A binder at this site has to cover greasy side chains and satisfy charged ones at the same time. The target, a PIN domain-containing protein from Pyrobaculum, presents a largely helical surface where leucines lie among arginines, glutamates and amides. Covering a leucine keeps it from water, but covering a charge without offering it a partner carries a cost.

The target sequence is: MRVVVDASVVVKWAVPEPYSQEARKLRNDHLLGRVKAVAPPCLWLEVASALRKYVIRGVLPNDKALTAAELLYQTEVEIEEVDPRQVLATAVNQS

The binder is a nanobody, numbered sequentially along its chain, and it starts as: QVQLQESGGGLVQAGGSLRLSCAASGNISSLYDMGWYRQAPGKEREFVAAIVLLDETLYADSVKGRFTISRDNAKNTVYLQMNSLKPEDTAVYYCASGRPKYWGQGTQVTVSS

Predicted complex (target, then binder):
Amino acid sequence: MRVVVDASVVVKWAVPEPYSQEARKLRNDHLLGRVKAVAPPCLWLEVASALRKYVIRGVLPNDKALTAAELLYQTEVEIEEVDPRQVLATAVNQS
Amino acid sequence: QVQLQESGGGLVQAGGSLRLSCAASGNISSLYDMGWYRQAPGKEREFVAAIVLLDETLYADSVKGRFTISRDNAKNTVYLQMNSLKPEDTAVYYCASGRPKYWGQGTQVTVSS
Repeated sequence: MRVVVDASVVVKWAVPEPYSQEARKLRNDHLLGRVKAVAPPCLWLEVASALRKYVIRGVLPNDKALTAAELLYQTEVEIEEVDPRQVLATAVNQS
Repeated sequence: QVQLQESGGGLVQAGGSLRLSCAASGNISSLYDMGWYRQAPGKEREFVAAIVLLDETLYADSVKGRFTISRDNAKNTVYLQMNSLKPEDTAVYYCASGRPKYWGQGTQVTVSS
């Protein structure tokens, strides 16, 4: 089963947080191959931005944020590369 | 590029214990999920236990409280301690990793009554 994820979900996979139980279940399902997590190409930039916000807020030390970024990258969320011609066709058709 | 090798399988009486080992080699720096699956004759392969990100351990309901998964990062080895074994635990046990992308050859566990 393919599941589209965004940075707000993925960043929770590497930080301990009481409200991330659903995100943690999705992470475990992805890591165990029960689902296939997919995301657009900007995922990792957006994850970096979200981790920076945690650092600025004092929730996460900078060294832990760098470690989290590496761990999240290695989960191998599939980056969905979209053919520009298919993107244009979809946008025209308003699907 | 990753090889997984199981060991520790065998024949044991019901109520007994076995410890399975899975040694990983190759390009293992990217492995943050290692675990065990099993396949009994005539059945589909089923999940048993895994260690995933942040050292979280996961167990199938059928083995909770009886099986314990652990990891020795220095040896790149994952262990499955199987206690209170039942005939229903009889299966080929496979080590797996990478969602799983990599599989070991399997080790037979037979639990006799």

Every structure here is a model, and every verdict on whether binding rises, falls or holds comes from computation rather than measurement. Each candidate is compared with the parent, the best design up to that point.

At the outset, the binder's CDR2 loop lays Val52, Leu53, Leu54 and Leu58 on the target and adds a salt bridge from Glu56. Tyr32 in CDR1, Arg99 in CDR3 and the framework's Phe47 also make contact.

The first candidate swaps Pro100 in CDR3 to Gln, and it ranks level with the parent. The proline only grazes the target's Leu32. Glutamine hydrogen-bonds to that residue's backbone, and the binder's Val52 gains packing against the same leucine. The new bond may merely replace one made with water, and Pro100 stays.

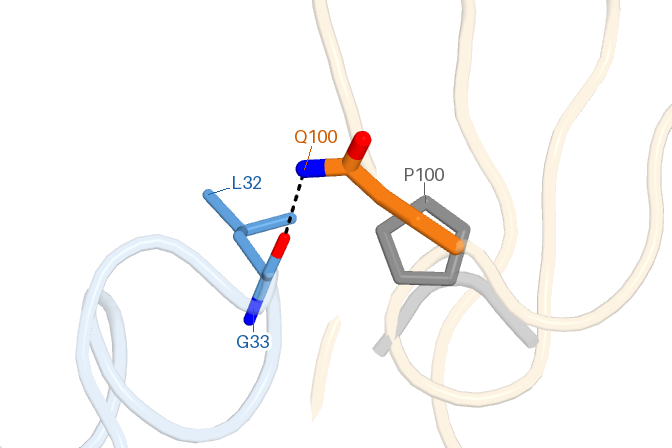
Pro100 to Gln beside the target's Leu32 and Gly33, with the old side chain in gray, the new one in orange and target residues in blue. Dashes in these pictures mark polar contacts in a single prediction; a bond that most other predictions lack is treated as absent in the text.

Swapping Arg99 to Tyr sends predicted affinity far lower. The arginine hydrogen-bonds to the backbone of the target's His30, packs against Leu31 and makes a backbone-to-backbone bond with Gly33. With tyrosine, the model finds no convincing way to dock the binder. A rigid ring probably cannot reproduce the reach and hydrogen bonding of arginine's long, flexible side chain.

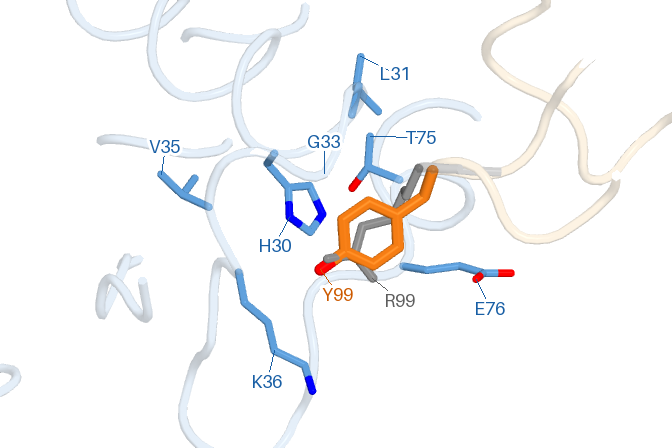
Arg99 to Tyr, with target residues including His30, Leu31 and Gly33.

Next, Tyr32 to Trp comes with Leu58 to Tyr, and the pair ranks far lower. In the parent, the binder's Tyr32 rests on the target's Gln74, while Leu58 lies against Asn28 and Leu32. Both swaps add bulk, so crowding is plausible, but the resulting pose is unreliable and this candidate cannot assign the blame.

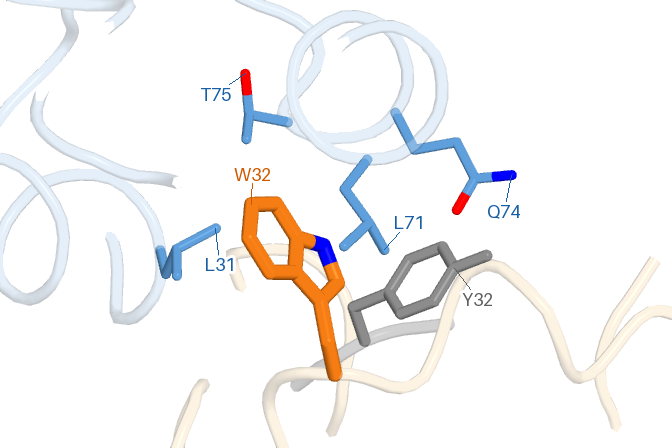
Tyr32 to Trp near the target's Leu31, Leu71, Gln74 and Thr75.

Glu56 to Asp, together with Arg99 to Met, also brings a large fall in predicted affinity. Glu56 packs on the target's Arg24, forms a salt bridge with Arg27 and hydrogen-bonds to Asn28. Aspartate keeps the charge on a shorter arm, while methionine lacks the side-chain donors that Arg99 can offer the His30 backbone. Either loss could explain why no dependable pose emerges.

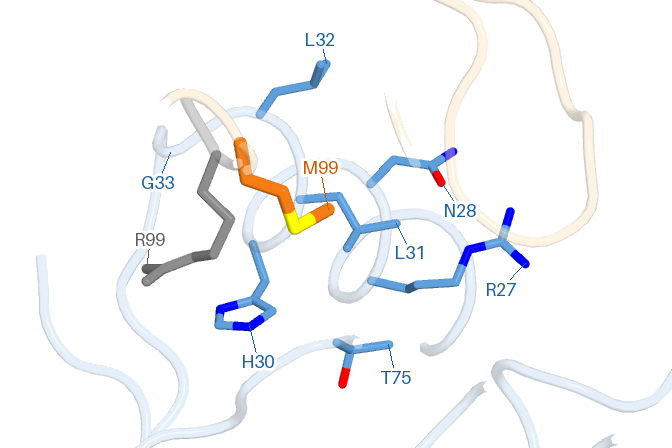
Arg99 to Met, with the variant laid onto the earlier design's pose, near the target's His30, Leu31 and Gly33.

With Tyr32 to Asp and Leu54 to Asn, the candidate ranks lower. The ring that rests on the target's Gln74 and the leucine that covers Ala14 both become small polar groups. Losing that nonpolar surface is a reasonable explanation, though the placement is uncertain and the two effects cannot be separated.

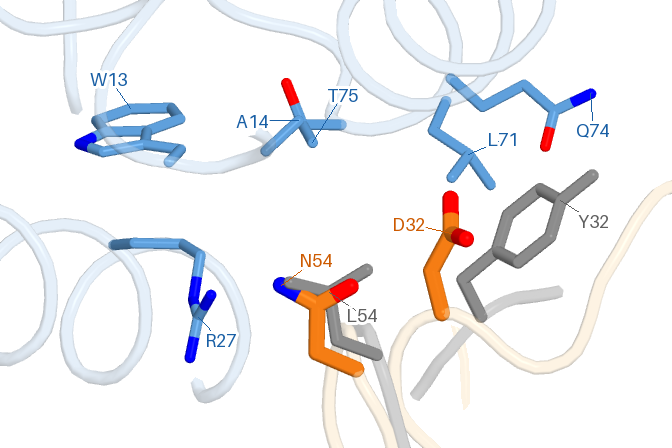
Leu54 to Asn and Tyr32 to Asp, with target residues including Ala14 and Gln74.

Changing Asp33 in CDR1 to Leu raises predicted affinity. The aspartate hardly reaches the target's Leu31, whereas leucine packs against it. The two have similar branched shapes, so the gain likely comes from chemistry: a hydrocarbon now faces a hydrocarbon, and no charge has to shed its water there. This candidate becomes the parent.

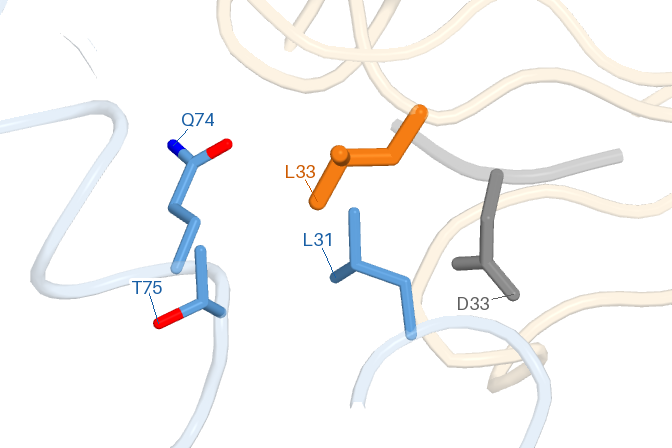
Asp33 to Leu beside the target's Leu31, Gln74 and Thr75.

On this parent, Leu58 to Tyr alone ranks far lower. The leucine's fit against the target's Asn28 and Leu32 gives way to a complex that the model cannot place with confidence. A long, flat ring seems ill suited to this spot. The swap could account for the earlier result with Trp32, leaving tryptophan's own effect unknown.

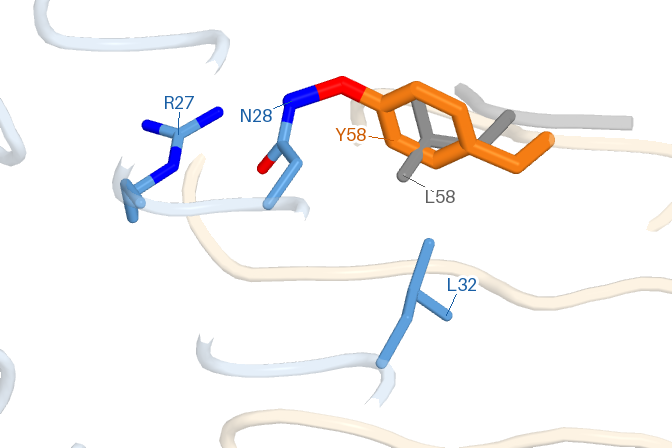
Leu58 to Tyr near the target's Arg27, Asn28 and Leu32.

Ser30 to Leu combined with Val52 to Gln gives much lower predicted affinity. The serine, in CDR1, just brushes the target's Gln74, and the valine packs on Leu31. No reliable pose shows what their replacements do. Putting a polar amide against Leu31 is one suspect, but the added bulk at position 30 could matter too.

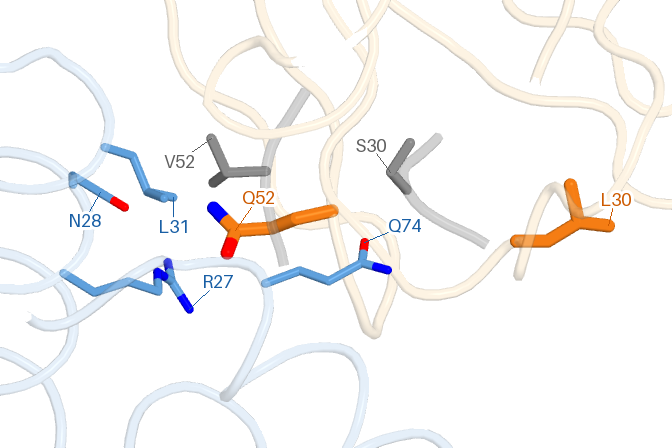
Val52 to Gln and Ser30 to Leu, with the target's Arg27, Asn28, Leu31 and Gln74.

The candidate carrying Leu54 to Ile and Leu58 to Phe ranks far below the parent. Leu54 now covers the target's Ala14 and Pro16, and Leu58 still meets Asn28 and Leu32. Both replacements are hydrophobic, yet the docking becomes uncertain, which suggests that shape matters. Another ring at position 58 fits the pattern set by tyrosine, although isoleucine's branch near the backbone may contribute.

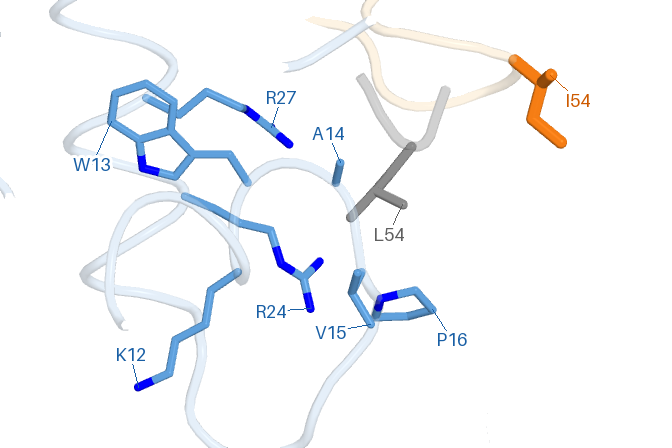
Leu54 to Ile, with the variant laid onto the earlier design's pose, near the target's Ala14, Val15 and Pro16.

Pairing Leu53 to Gln with Arg99 to Tyr lowers predicted affinity sharply. In this parent, Leu53 sits among the target's Ala14, Arg27, Leu71 and Thr75. Arg99 hydrogen-bonds to His30 and to the backbones of His30 and Val35, while packing on His30 and Leu31. The candidate has no trustworthy pose. Since Tyr99 alone causes a large drop in the starting design, little can be inferred about Gln53.

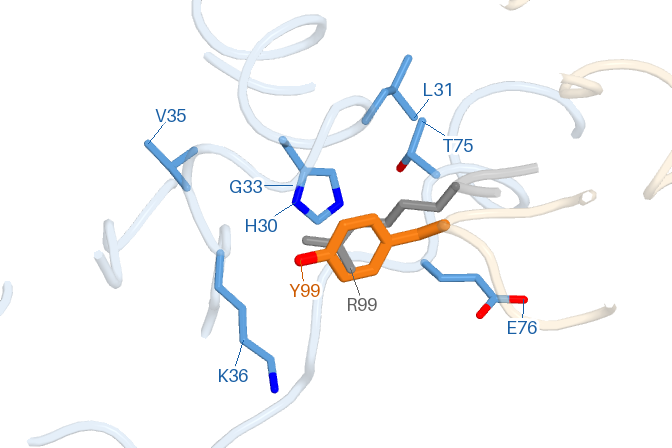
Arg99 to Tyr, with target residues including His30, Leu31 and Val35.

Tyr32 to Phe leaves the ranking essentially unchanged. The parent's tyrosine lies against the target's Leu71, and phenylalanine rests on Gln74 instead. The hydroxyl appears dispensable in this setting, with either ring finding a surface to lie on. The parent keeps its tyrosine.

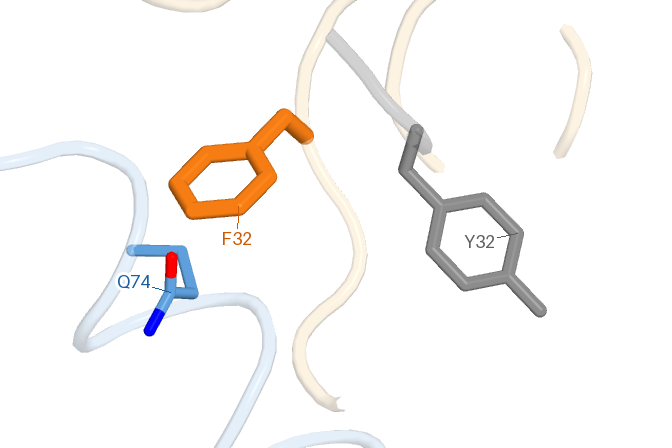
Tyr32 to Phe beside the target's Gln74, with the old binder laid onto the new pose.

When Leu53 and Arg99 both change to Thr, the candidate ranks far lower. Threonine is probably too short to make the arginine's bonds to the target's His30 and Val35, and it offers less surface to the patch around Leu71. The model cannot settle the complex. Every replacement of Arg99 has accompanied a steep drop, so position 53 need not be responsible.

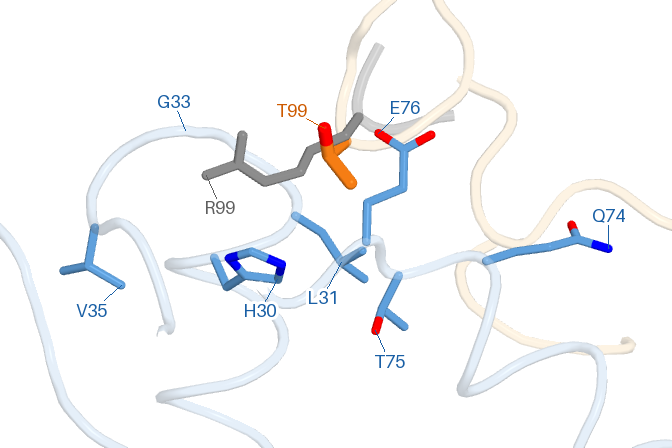
Arg99 to Thr near the target's His30, Leu31, Gly33 and Val35.

Predicted affinity is lower when Leu53 alone goes to Phe. The ring keeps the leucine's contacts with the target's Ala14, Arg27, Leu71 and Thr75 and reaches Leu72 as well. Next door, however, the binder's Leu54 loses its packing on Ala14. The larger side chain may gain its extra contact by disturbing the fit of the loop.

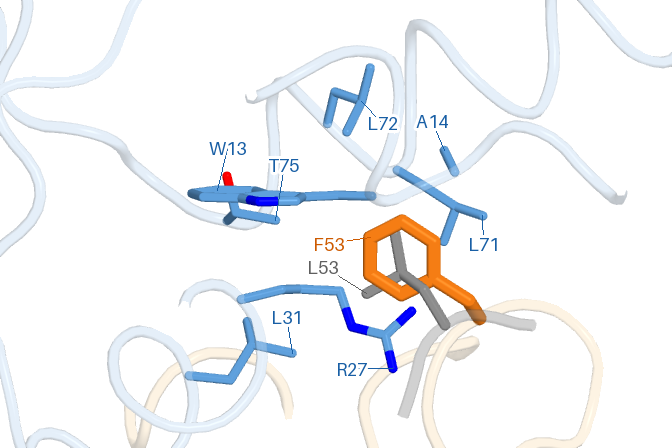
Leu53 to Phe among target residues including Ala14, Arg27, Leu71, Leu72 and Thr75.

Leu53 to Tyr likewise ranks lower. Of the leucine's partners on the target, tyrosine retains only Leu71, and the binder's Leu54 again comes away from Ala14. That both rings cost the same neighboring contact suggests that room is limited at position 53.

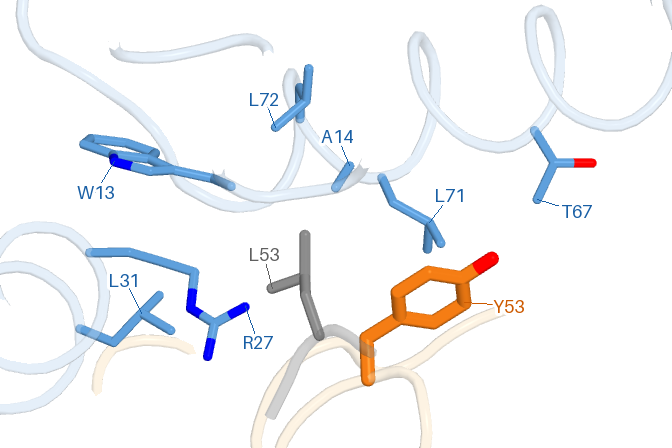
Leu53 to Tyr, with target residues including Ala14, Arg27 and Leu71.

Ser29 to Phe in CDR1, along with Gly98 to Met in CDR3, ranks higher. The serine only skims the target's Glu70 and Gln74, and phenylalanine finds no lasting contact. Methionine packs on Leu31, where glycine had no steady partner, and the binder's Leu53 picks up the target's Trp13. Extra cover for Leu31 is an appealing explanation, but neither swap is tested alone, and Phe29 could act through loop shape. Both pass into the new parent.

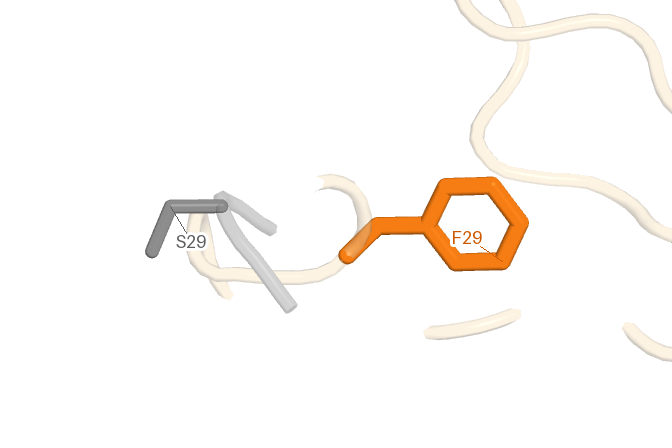
Ser29 to Phe, with the old binder laid onto the new pose and no target residue close enough to be drawn.

Swapping Leu53 to Gly makes predicted affinity far higher. The leucine packs on the target's Trp13, Ala14, Arg27, Leu71 and Leu72, and its backbone hydrogen-bonds to Arg27. Glycine makes only glancing contact with Trp13 and Leu71, and the binder shifts position. Its Leu54 leaves Val15 and Pro16, while Ser30 and Tyr32 gain backbone hydrogen bonds to Gln74, and Tyr32 packs on Glu70.

The inference is that even a well-packed side chain can prop a binder away from a better fit. Removing it, and perhaps freeing the backbone, seems to let CDR1 settle against the target's helix. That agrees with the lower ranks of the bulkier rings here, and the glycine is kept.

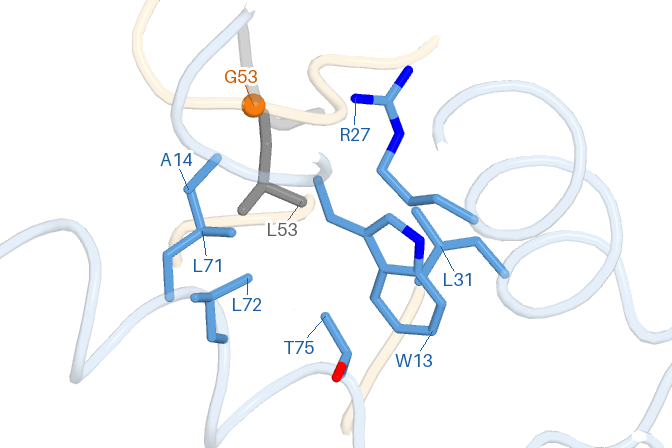
Leu53 to Gly among target residues including Trp13, Ala14, Arg27, Leu71 and Leu72.

This design is the best overall. It carries Ser29 to Phe, Asp33 to Leu, Leu53 to Gly and Gly98 to Met, ranks far above the start, and has a confidently predicted interface.

Its sequence is: QVQLQESGGGLVQAGGSLRLSCAASGNIFSLYLMGWYRQAPGKEREFVAAIVGLDETLYADSVKGRFTISRDNAKNTVYLQMNSLKPEDTAVYYCASMRPKYWGQGTQVTVSS

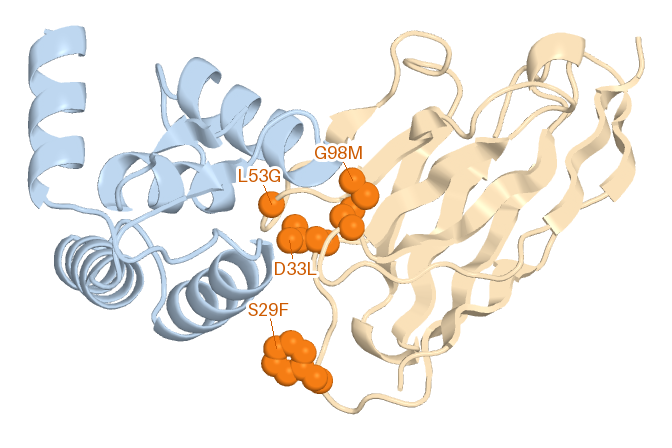
The whole final complex, with the target in pale blue, the binder in pale orange and the side chains that differ from the start as orange spheres.

The predictions favor a binder that surrounds the target's Leu31 with nonpolar side chains, here Leu33, Val52 and Met98, while Phe47 covers the target's Leu32. Along the helix from Thr67 to Gln74, the binder's Tyr32 supplies a broad ring, and backbone hydrogen bonds from positions 30 and 32 engage Gln74. Phenylalanine serves about as well at position 32 in an earlier parent. The binder's Leu54 packs on Ala14, Thr67 and Ala68, and Leu58 rests on Asn28.

The target's positive charges are met by acids, with the binder's Asp55 pairing with Lys64 and Glu56 with Arg24 and Arg27, although neither is tested alone. Arginine is favored at position 99, where it hydrogen-bonds to the target's His30 backbone and packs on Thr75 and Glu76.

The predictions argue against replacing that arginine, putting an acid at position 33, or adding aromatic bulk at positions 53 and 58. At position 53 they favor glycine, whose lack of a side chain appears to let the rest of the binder fit better.